User: The target is a serine protease inhibitor of the potato inhibitor I-type family, from Pentapetalae.

Target sequence: MNDNCQILRLRCEYCDCSGISCQSRFPGLKVEWPELKGVSAPEAKRKIENDNPHVTCVIIPEDVDVLAINCCNRVLLRVLVGNCPNGPVVNSPRIG

Starting minibinder: SKKEFVKKLLEKYIKKIKKLLKKSKSKKEREIYQKMIEILQKDYNIFMKYPGYLPYTEEEITEIFEHIARNLAKGLSKKARKKVEEMIKEVRQ

Backbone model:
């Protein structure tokens, strides 16, 4: 029943940067978490939101296209459809 | 319906962007206007494809399309950006 992740509603704080290109907006905070690739999405979410209190992780199926916008308050965590929402993150998490 | 709202919103944008494109003599401006059309069309198609986007309100969808237009307009001259802002106001009304 949880095989179909739903995209959680998040009011986007629109920006024109992603990952390291957002660093100037977050001095002294992390903006990328490549080390969390392969970690379960709930664990990655906890770590990321603790490291940077300005972001919310959104867990989505890996094959879902996203709108052509960047959100500076968002980190996408992609998981395989059959493992969503608890499976390992298959992307390199970053702000955007 | 929400799907009909998004369709009408896209149609308004496409019509107005095509008018800006027709009047533009700058290759760079024409490329930006064409890119606006392409990206707005892509996002419209994403809205139609994924049920997860159904929780977005009409106001949020409006804001998303405005953001896309404004972000691409950053590559335009100040005069052309003002025309894009006027377009956005007309579409919202």
């Amino acid at each position: 029943m949880n095989d179909n992740c739903q995209i959680l509603r998040l009011r986007c704080e629109y920006c024109d940067c992603s990952g390291i290109s957002c660093q100037s907006r977050f001095p002294g905070l992390k903006v990328e978490w490549p080390e969390l690739k392969g970690v379960s999405a709930p664990e990655a979410k906890r770590k990321i939101e603790n490291d940077n209190p300005h972001v919310t992780c959104v867990i989505i199926p890996e094959d879902v296209d996203v709108l052509a916008i960047n959100c500076c308050n968002r980190v996408l965590l992609r998981v395989l459809v059959g493992n969503c929402p608890n499976g390992p993150v298959v992307n390199s998490p970053r702000i955007g | 319906s929400k799907k009909e709202f998004v369709k009408k919103l896209l149609e308004k944008y496409i019509k107005k962007i095509k008018k800006l494109l027709k009047k533009s003599k700058s290759k760079k401006e024409r490329e930006i206007y064409q890119k606006m059309i392409e990206i707005l069309q892509k996002d419209y198609n994403i809205f139609m494809k994924y049920p997860g986007y159904l929780p977005y309100t009409e106001e949020e969808i409006t804001e998303i399309f405005e953001h896309i237009a404004r972000n691409l307009a950053k590559g335009l001259s100040k005069k052309a950006r003002k025309k894009v802002e006027e377009m956005i106001k007309e579409v919202r009304q």

Reply: Every structure and outcome here is a computed prediction, with no lab measurement behind it.

User: How does a binder with p.Asp43Glu and p.Lys49Arg stack up against the starting design?

Reply: Far behind it in predicted binding. Binder Asp43, in helix 2, rests against target Leu67 and Ala68 and hydrogen-bonds to the latter's backbone, while binder Lys49 only grazes target Asp65. The mutant cannot be placed reliably. Both charges survive, so side-chain length or shape may matter.

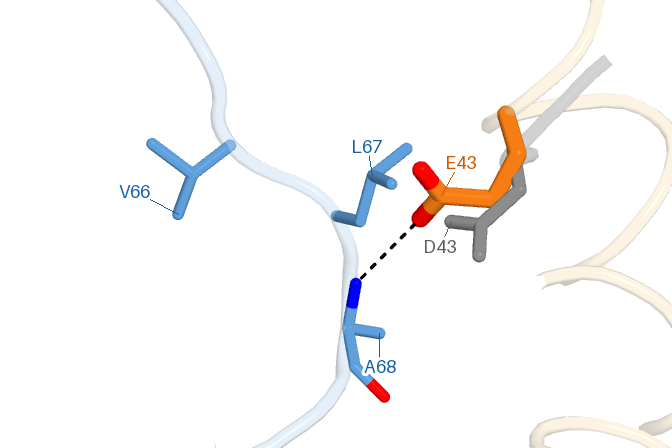
Binder p.Asp43Glu beside target Val66, Leu67 and Ala68, with the old side chain gray, the new one orange and the target blue. Each close-up shows one of several predicted models, with close polar atoms joined by dashes; only those that persist from model to model count as bonds in the text.

User: What's the binding outcome of p.Tyr53Trp with p.Glu60Asp?

Reply: A predicted reduction. Binder Tyr53, in helix 3, hydrogen-bonds to the backbone of target Asp65 and leans on target Leu67. Binder Glu60, in helix 4, forms salt bridges with target Arg9 and Arg11. The new contacts are uncertain, but tryptophan lacks the hydroxyl and aspartate has less reach, so either could contribute.

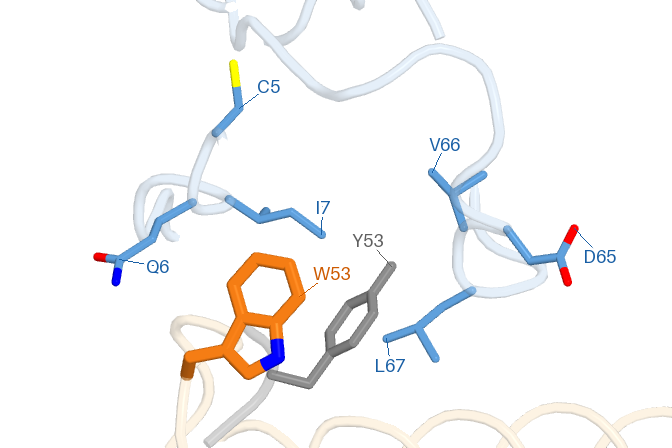
p.Tyr53Trp overlaid on the earlier pose, near target Ile7, Asp65 and Leu67.

User: Do p.Tyr53Lys and p.Glu63Asp improve recognition of the target?

Reply: No, predicted recognition worsens sharply, with no dependable bound arrangement. Lysine removes the ring that meets target Leu67, and shortening binder Glu63 in helix 4 may strain its salt bridge to target Arg11.

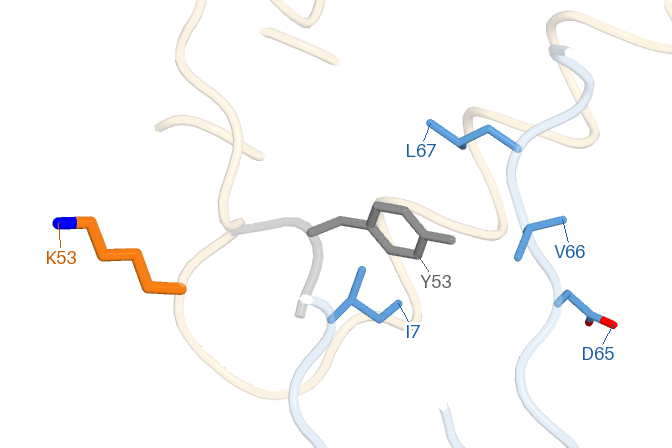
p.Tyr53Lys overlaid on the earlier pose, near target Asp65 and Leu67.

User: How does p.Asp43Gln with p.Tyr53Lys compare?

Reply: It is predicted to fall far behind the starting design, still the current lead. Two binder residues that hydrogen-bond to the target's loop backbone change together, one losing its charge and the other its ring. The mutant's placement is unresolved.

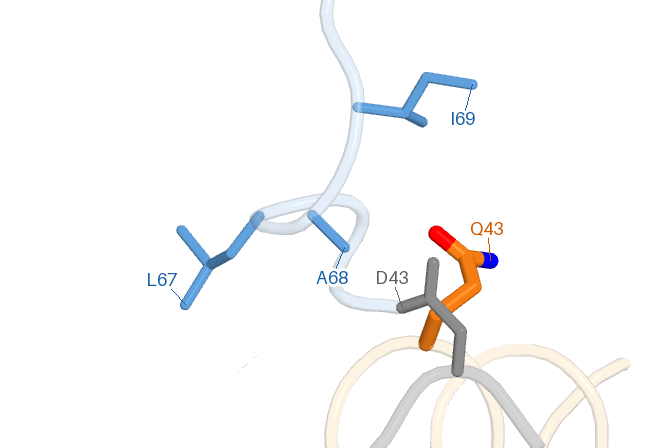
p.Asp43Gln beside target Leu67, Ala68 and Ile69.

User: What comes of p.Asp43Thr and p.Ile68Ala?

Reply: A large drop in expected binding, without a trustworthy pose. Threonine may not reach the target backbone as aspartate does. Binder Ile68, in helix 4, only brushes target Ala68 and Ile69, though trimming it could loosen the binder's own packing.

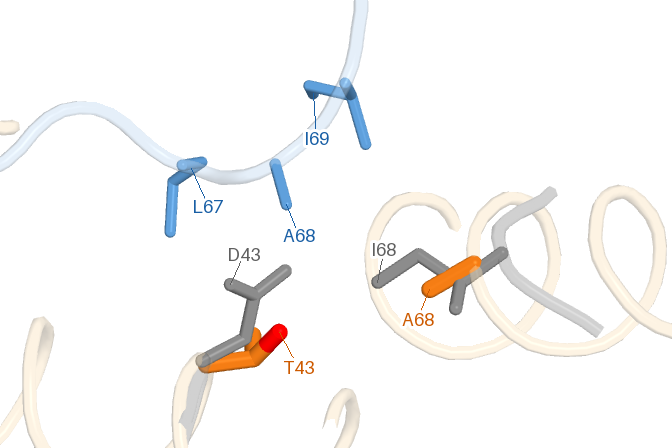
p.Asp43Thr and p.Ile68Ala near target Leu67, Ala68 and Ile69.

User: Is recognition better with p.Asp43Pro and p.Glu63Ala?

Reply: No, it is predicted to be much worse. No clear complex emerges, but these side chains cannot supply the hydrogen bond to target Ala68 or the salt bridge to target Arg11. Proline may also distort helix 2.

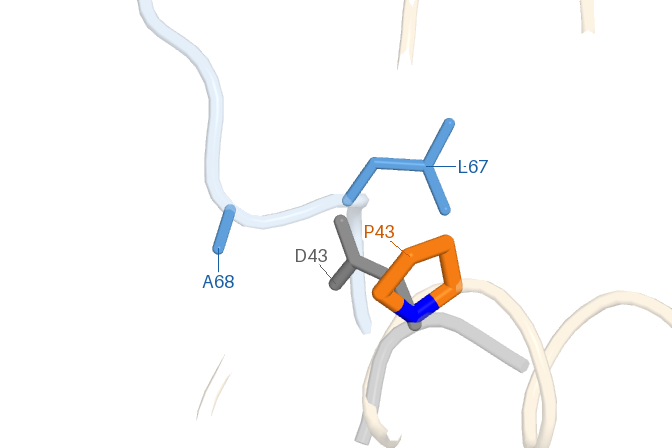
p.Asp43Pro overlaid on the earlier pose, beside target Leu67 and Ala68.

User: Where do p.Tyr50Phe and p.Ile68Val stand against the current lead?

Reply: Behind it in modelled binding. Binder Tyr50, in a loop, lies against target Val64 and Asp65 and hydrogen-bonds to both the backbone and side chain of that aspartate. Phenylalanine's missing hydroxyl is a plausible cause, although the pose is uncertain and the smaller valine may contribute.

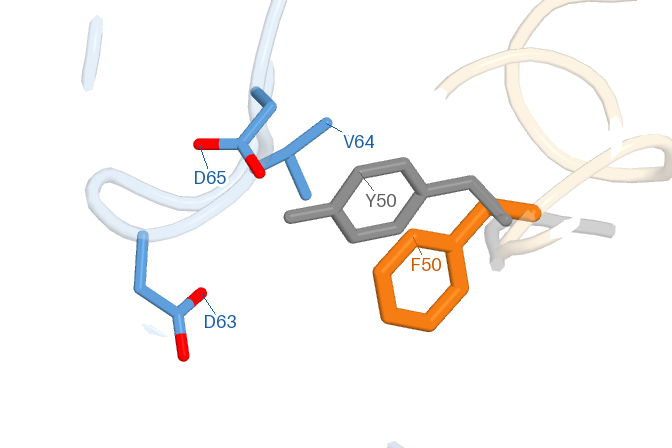
p.Tyr50Phe beside target Asp63, Val64 and Asp65.

User: What happens to binding with p.Gly52Tyr and p.His67Tyr?

Reply: A predicted improvement, making this mutant the current lead. In helix 3, binder Gly52 hardly reaches target Ile7, whereas Tyr52 packs against it and hydrogen-bonds to the backbone of target Leu8. In helix 4, binder Tyr67 keeps histidine's contacts with target Tyr14 and Ile69 and adds hydrogen bonds to the backbone of target Cys15 and Asn70.

Elsewhere, binder Tyr50 gains a bond to the backbone of target Asp63, while binder Glu63 and Ile64 lose their contacts with target Arg11 and Leu67, respectively. Tyrosine may suit these loops by offering both a packing surface and a partner for exposed backbone, but neither mutation can be credited alone.

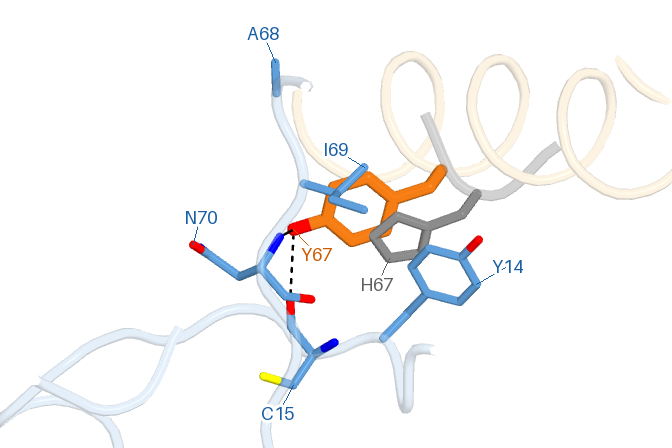
p.His67Tyr among target Tyr14, Cys15, Ile69 and Asn70.

User: Does adding p.Ile39Phe and p.Asp43Met improve recognition?

Reply: No, computed recognition falls steeply, leaving no reliable pose. Methionine gives up aspartate's hydrogen bond to target Ala68. Binder Ile39, in helix 2, just skims that alanine, and a bulkier ring might crowd it.

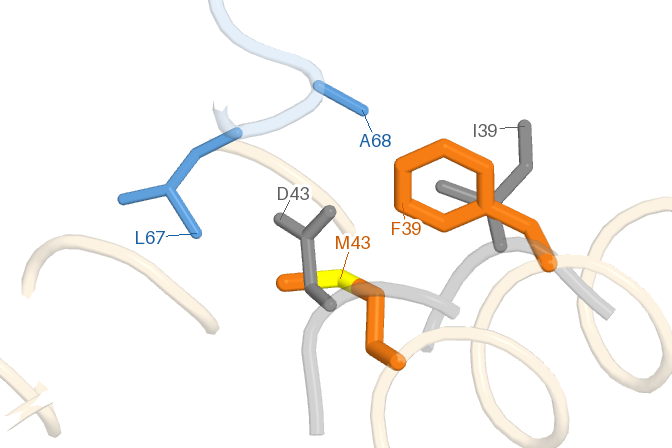
p.Asp43Met and p.Ile39Phe overlaid on the earlier pose, near target Leu67 and Ala68.

User: How do p.Val6Ile and p.Ala73Gly fare against the current lead?

Reply: They come out ahead in predicted binding, and both are carried forward. Neither binder position, in helices 1 and 4 respectively, touches the target consistently before or after. Binder Glu63 regains its salt bridge to target Arg11, perhaps through a small shift in the fold, but direct contacts don't explain the gain.

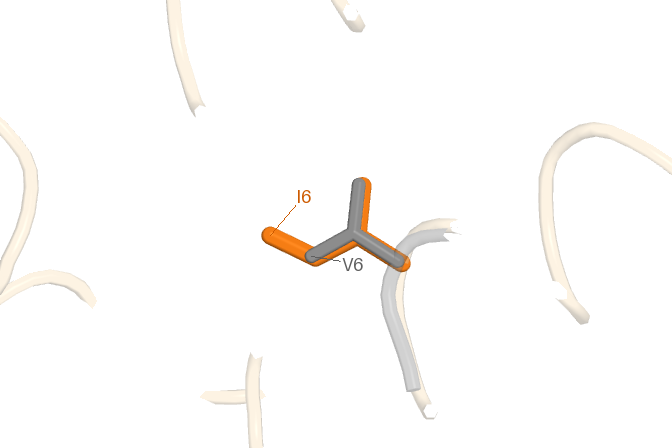
p.Val6Ile, with no target residue close enough to draw.

User: What's the outcome of p.Tyr52Val with p.Tyr53Asn?

Reply: A large predicted loss of binding. The two binder rings had covered target Ile7 and Leu67. Their smaller replacements probably cannot fill that space or reach the backbone of target Asp65, though the new geometry is unresolved.

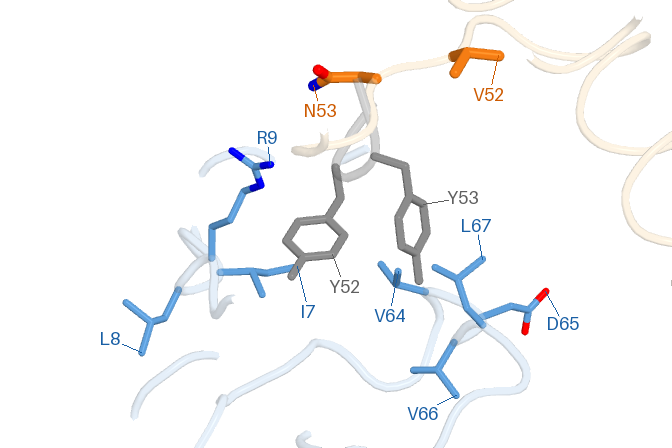
p.Tyr52Val and p.Tyr53Asn overlaid on the earlier pose, near target Ile7, Asp65 and Leu67.

User: Do p.Asp43Gly and p.Glu63Ser help recognition?

Reply: No, it is expected to worsen greatly, and no convincing pose appears. Glycine leaves no side chain for target Leu67 and Ala68 and may weaken the helix. Serine lacks the charge and length with which binder Glu63 engages target Arg11 and Tyr14.

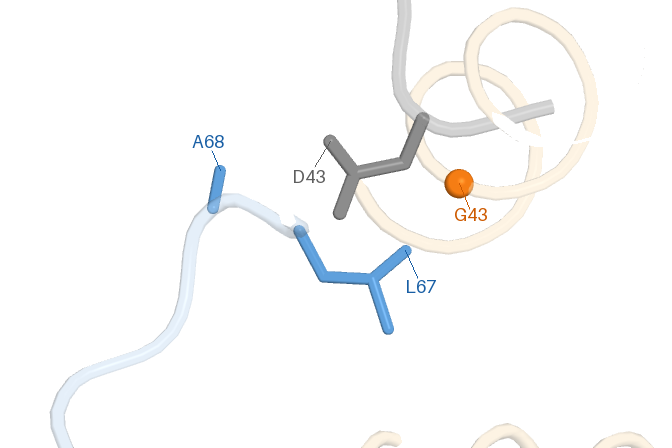
p.Asp43Gly beside target Leu67 and Ala68.

User: How does the mutant with p.Met36Ile and p.Tyr67His measure up?

Reply: It trails the current lead in predicted binding. Histidine still meets target Tyr14 and Ile69 but loses the bond to the backbone of target Cys15, while binder Tyr53 gains one to the backbone of target Leu67. Binder position 36, in helix 2, has no lasting target contact either way, so the lost tyrosine seems the likelier cause.

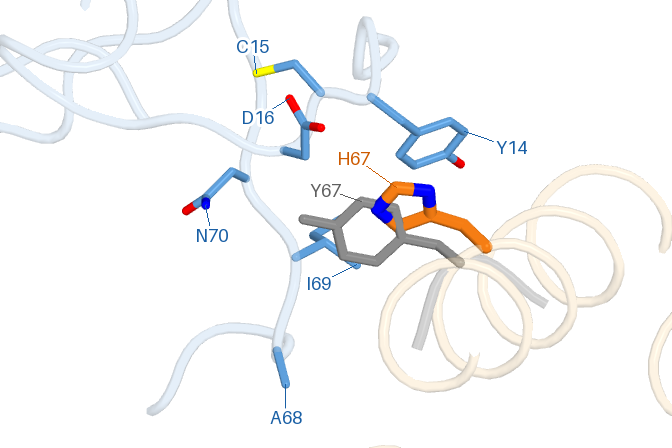
p.Tyr67His near target Tyr14, Cys15 and Ile69.

User: What do p.Pro55Glu and p.Lys74Gln do to binding?

Reply: The prediction is a large reduction. Binder position 55, in helix 3, stays against target Arg9 but loses its backbone hydrogen bond to it. In helix 4, binder Lys74's salt bridge to target Asp16 gives way to a glancing contact from neutral glutamine. Binder Tyr50 and Tyr53 also lose their hydrogen bonds to target Asp65, suggesting a disturbance across the interface.

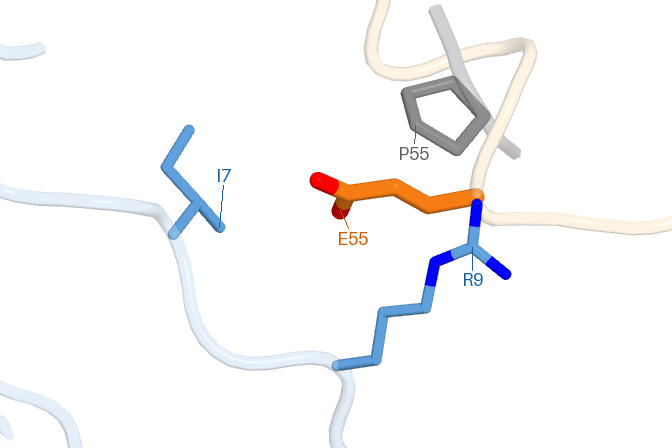
p.Pro55Glu near target Ile7 and Arg9.

User: Do p.Tyr53Arg and p.Pro55Arg confer better recognition?

Reply: No, modelled recognition is far poorer. Binder Arg53 keeps none of tyrosine's contacts with target Asp65 and Leu67. Binder Arg55 retains the backbone bond to target Arg9 and touches target Ile7, but binder Tyr52 and Ile64 come away from target Ile7 and Ile69. A new salt bridge from binder Lys49 to target Asp65 apparently cannot compensate.

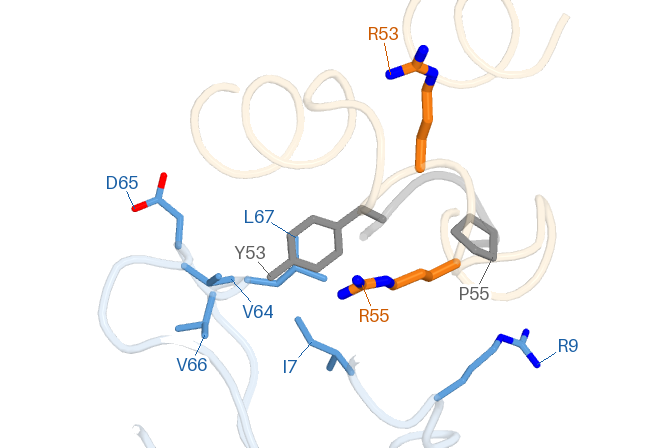
p.Tyr53Arg and p.Pro55Arg near target Ile7, Arg9, Asp65 and Leu67.

User: How do p.Tyr52Glu and p.Tyr67His stack up?

Reply: Behind the current lead in expected binding. Binder Glu52 still contacts target Ile7 and, along with binder Tyr53, now reaches target Val64. However, binder His67 lacks the bond to the backbone of target Cys15, and binder Tyr50 loses its bond to that of target Asp65. Those losses may outweigh the extra packing.

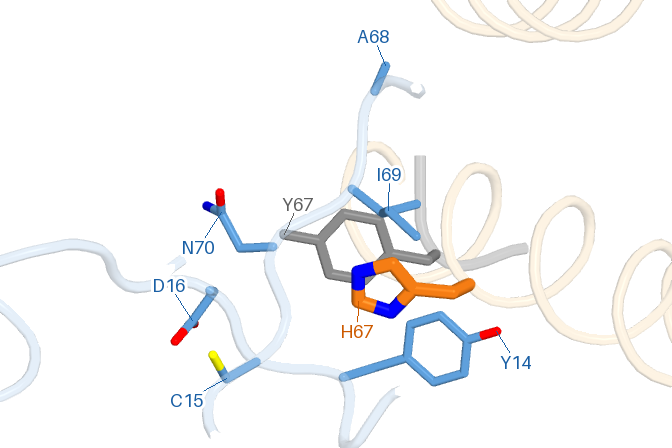
p.Tyr67His beside target Tyr14, Cys15 and Ile69.

User: What results from p.Glu63Trp and p.Asn71Ser?

Reply: Much weaker predicted binding. Tryptophan keeps the packing against target Tyr14 but cannot form a salt bridge with target Arg11. In helix 4, serine loses binder Asn71's faint contact with target Asp16. Binder Tyr50 and Tyr53 each lose a hydrogen bond to target Asp65, so the bulky ring may be shifting the binder.

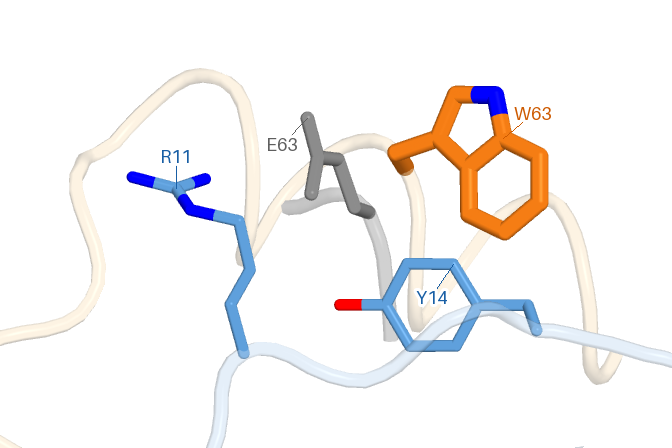
p.Glu63Trp beside target Arg11 and Tyr14.

User: Does recognition improve with p.Thr57Trp and p.Asn71Lys?

Reply: No, it is predicted to deteriorate badly. Binder Thr57, in a loop, and Asn71 only graze target Arg9 and Asp16, respectively. The mutant has no settled placement, and such light contacts don't explain the loss.

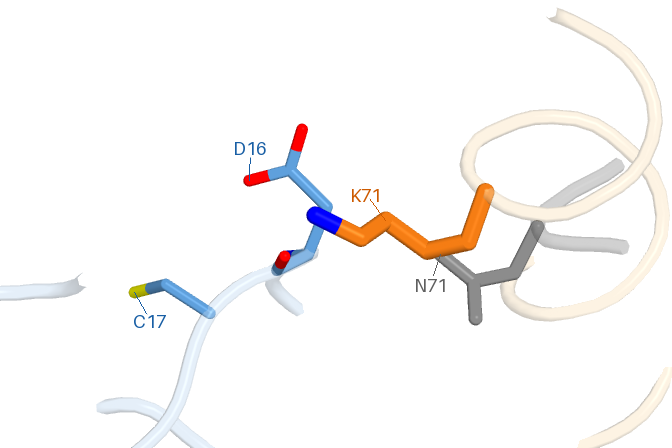
p.Asn71Lys overlaid on the earlier pose, near target Asp16 and Cys17.

User: How does p.Pro55Glu with p.Thr62Tyr compare with the current lead?

Reply: It moves ahead in predicted binding, and both mutations are kept. Binder Glu55 only brushes target Arg9, giving up proline's packing and backbone bond, while binder position 62, in helix 4, makes no consistent target contact before or after. These contacts don't account for the gain. Since p.Pro55Glu appears in both a better and a much worse mutant, the earlier loss may owe more to p.Lys74Gln.

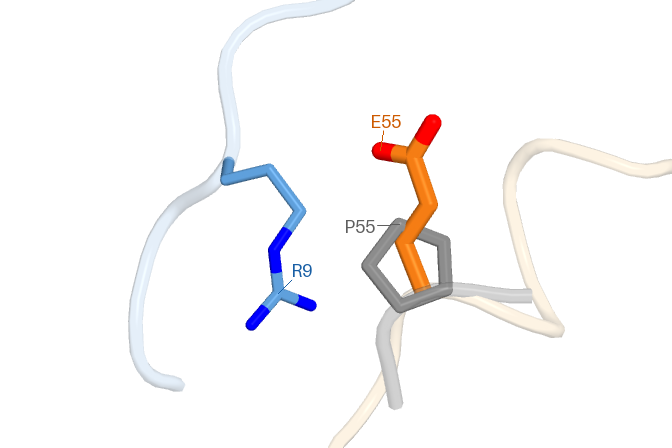
p.Pro55Glu beside target Arg9.

User: Which design is best overall?

Reply: The one carrying p.Val6Ile, p.Gly52Tyr, p.Pro55Glu, p.Thr62Tyr, p.His67Tyr and p.Ala73Gly. It is predicted to bind far better than the start, with a confidently modelled interface.

Its sequence: SKKEFIKKLLEKYIKKIKKLLKKSKSKKEREIYQKMIEILQKDYNIFMKYPYYLEYTEEEIYEIFEYIARNLGKGLSKKARKKVEEMIKEVRQ

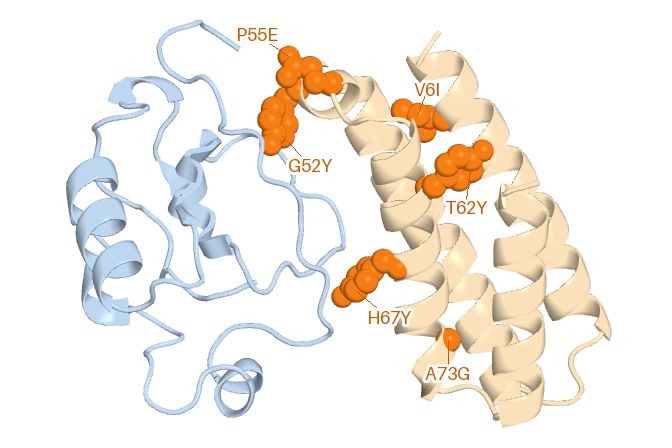
The whole final complex, with the target pale blue, the binder pale orange and side chains that differ from the start as orange spheres.

User: What does this target want from a binder?

Reply: The predictions favor side chains that pack against its loops while hydrogen-bonding to their backbone. Binder Asp43, Tyr50 and Tyr53 do this along target Asp63 to Ala68, with binder Ile46, Phe47 and Tyr56 adding hydrophobic cover for target Leu67. Binder Tyr52 extends the pattern to target Ile7 and Leu8, and binder Tyr67 to target Tyr14, Cys15 and Ile69.

They also favor complementary charges: binder Glu60 and Glu63 facing target Arg9 and Arg11, and binder Lys49 and Lys74 facing target Asp65 and Asp16.

Because the mutations come in pairs, individual roles remain inferences. Still, the predictions argue against replacing binder Asp43 or Tyr53, even conservatively, giving up the tyrosines at 50, 52 and 67, shortening Glu60 or Glu63, or neutralizing Glu63 or Lys74.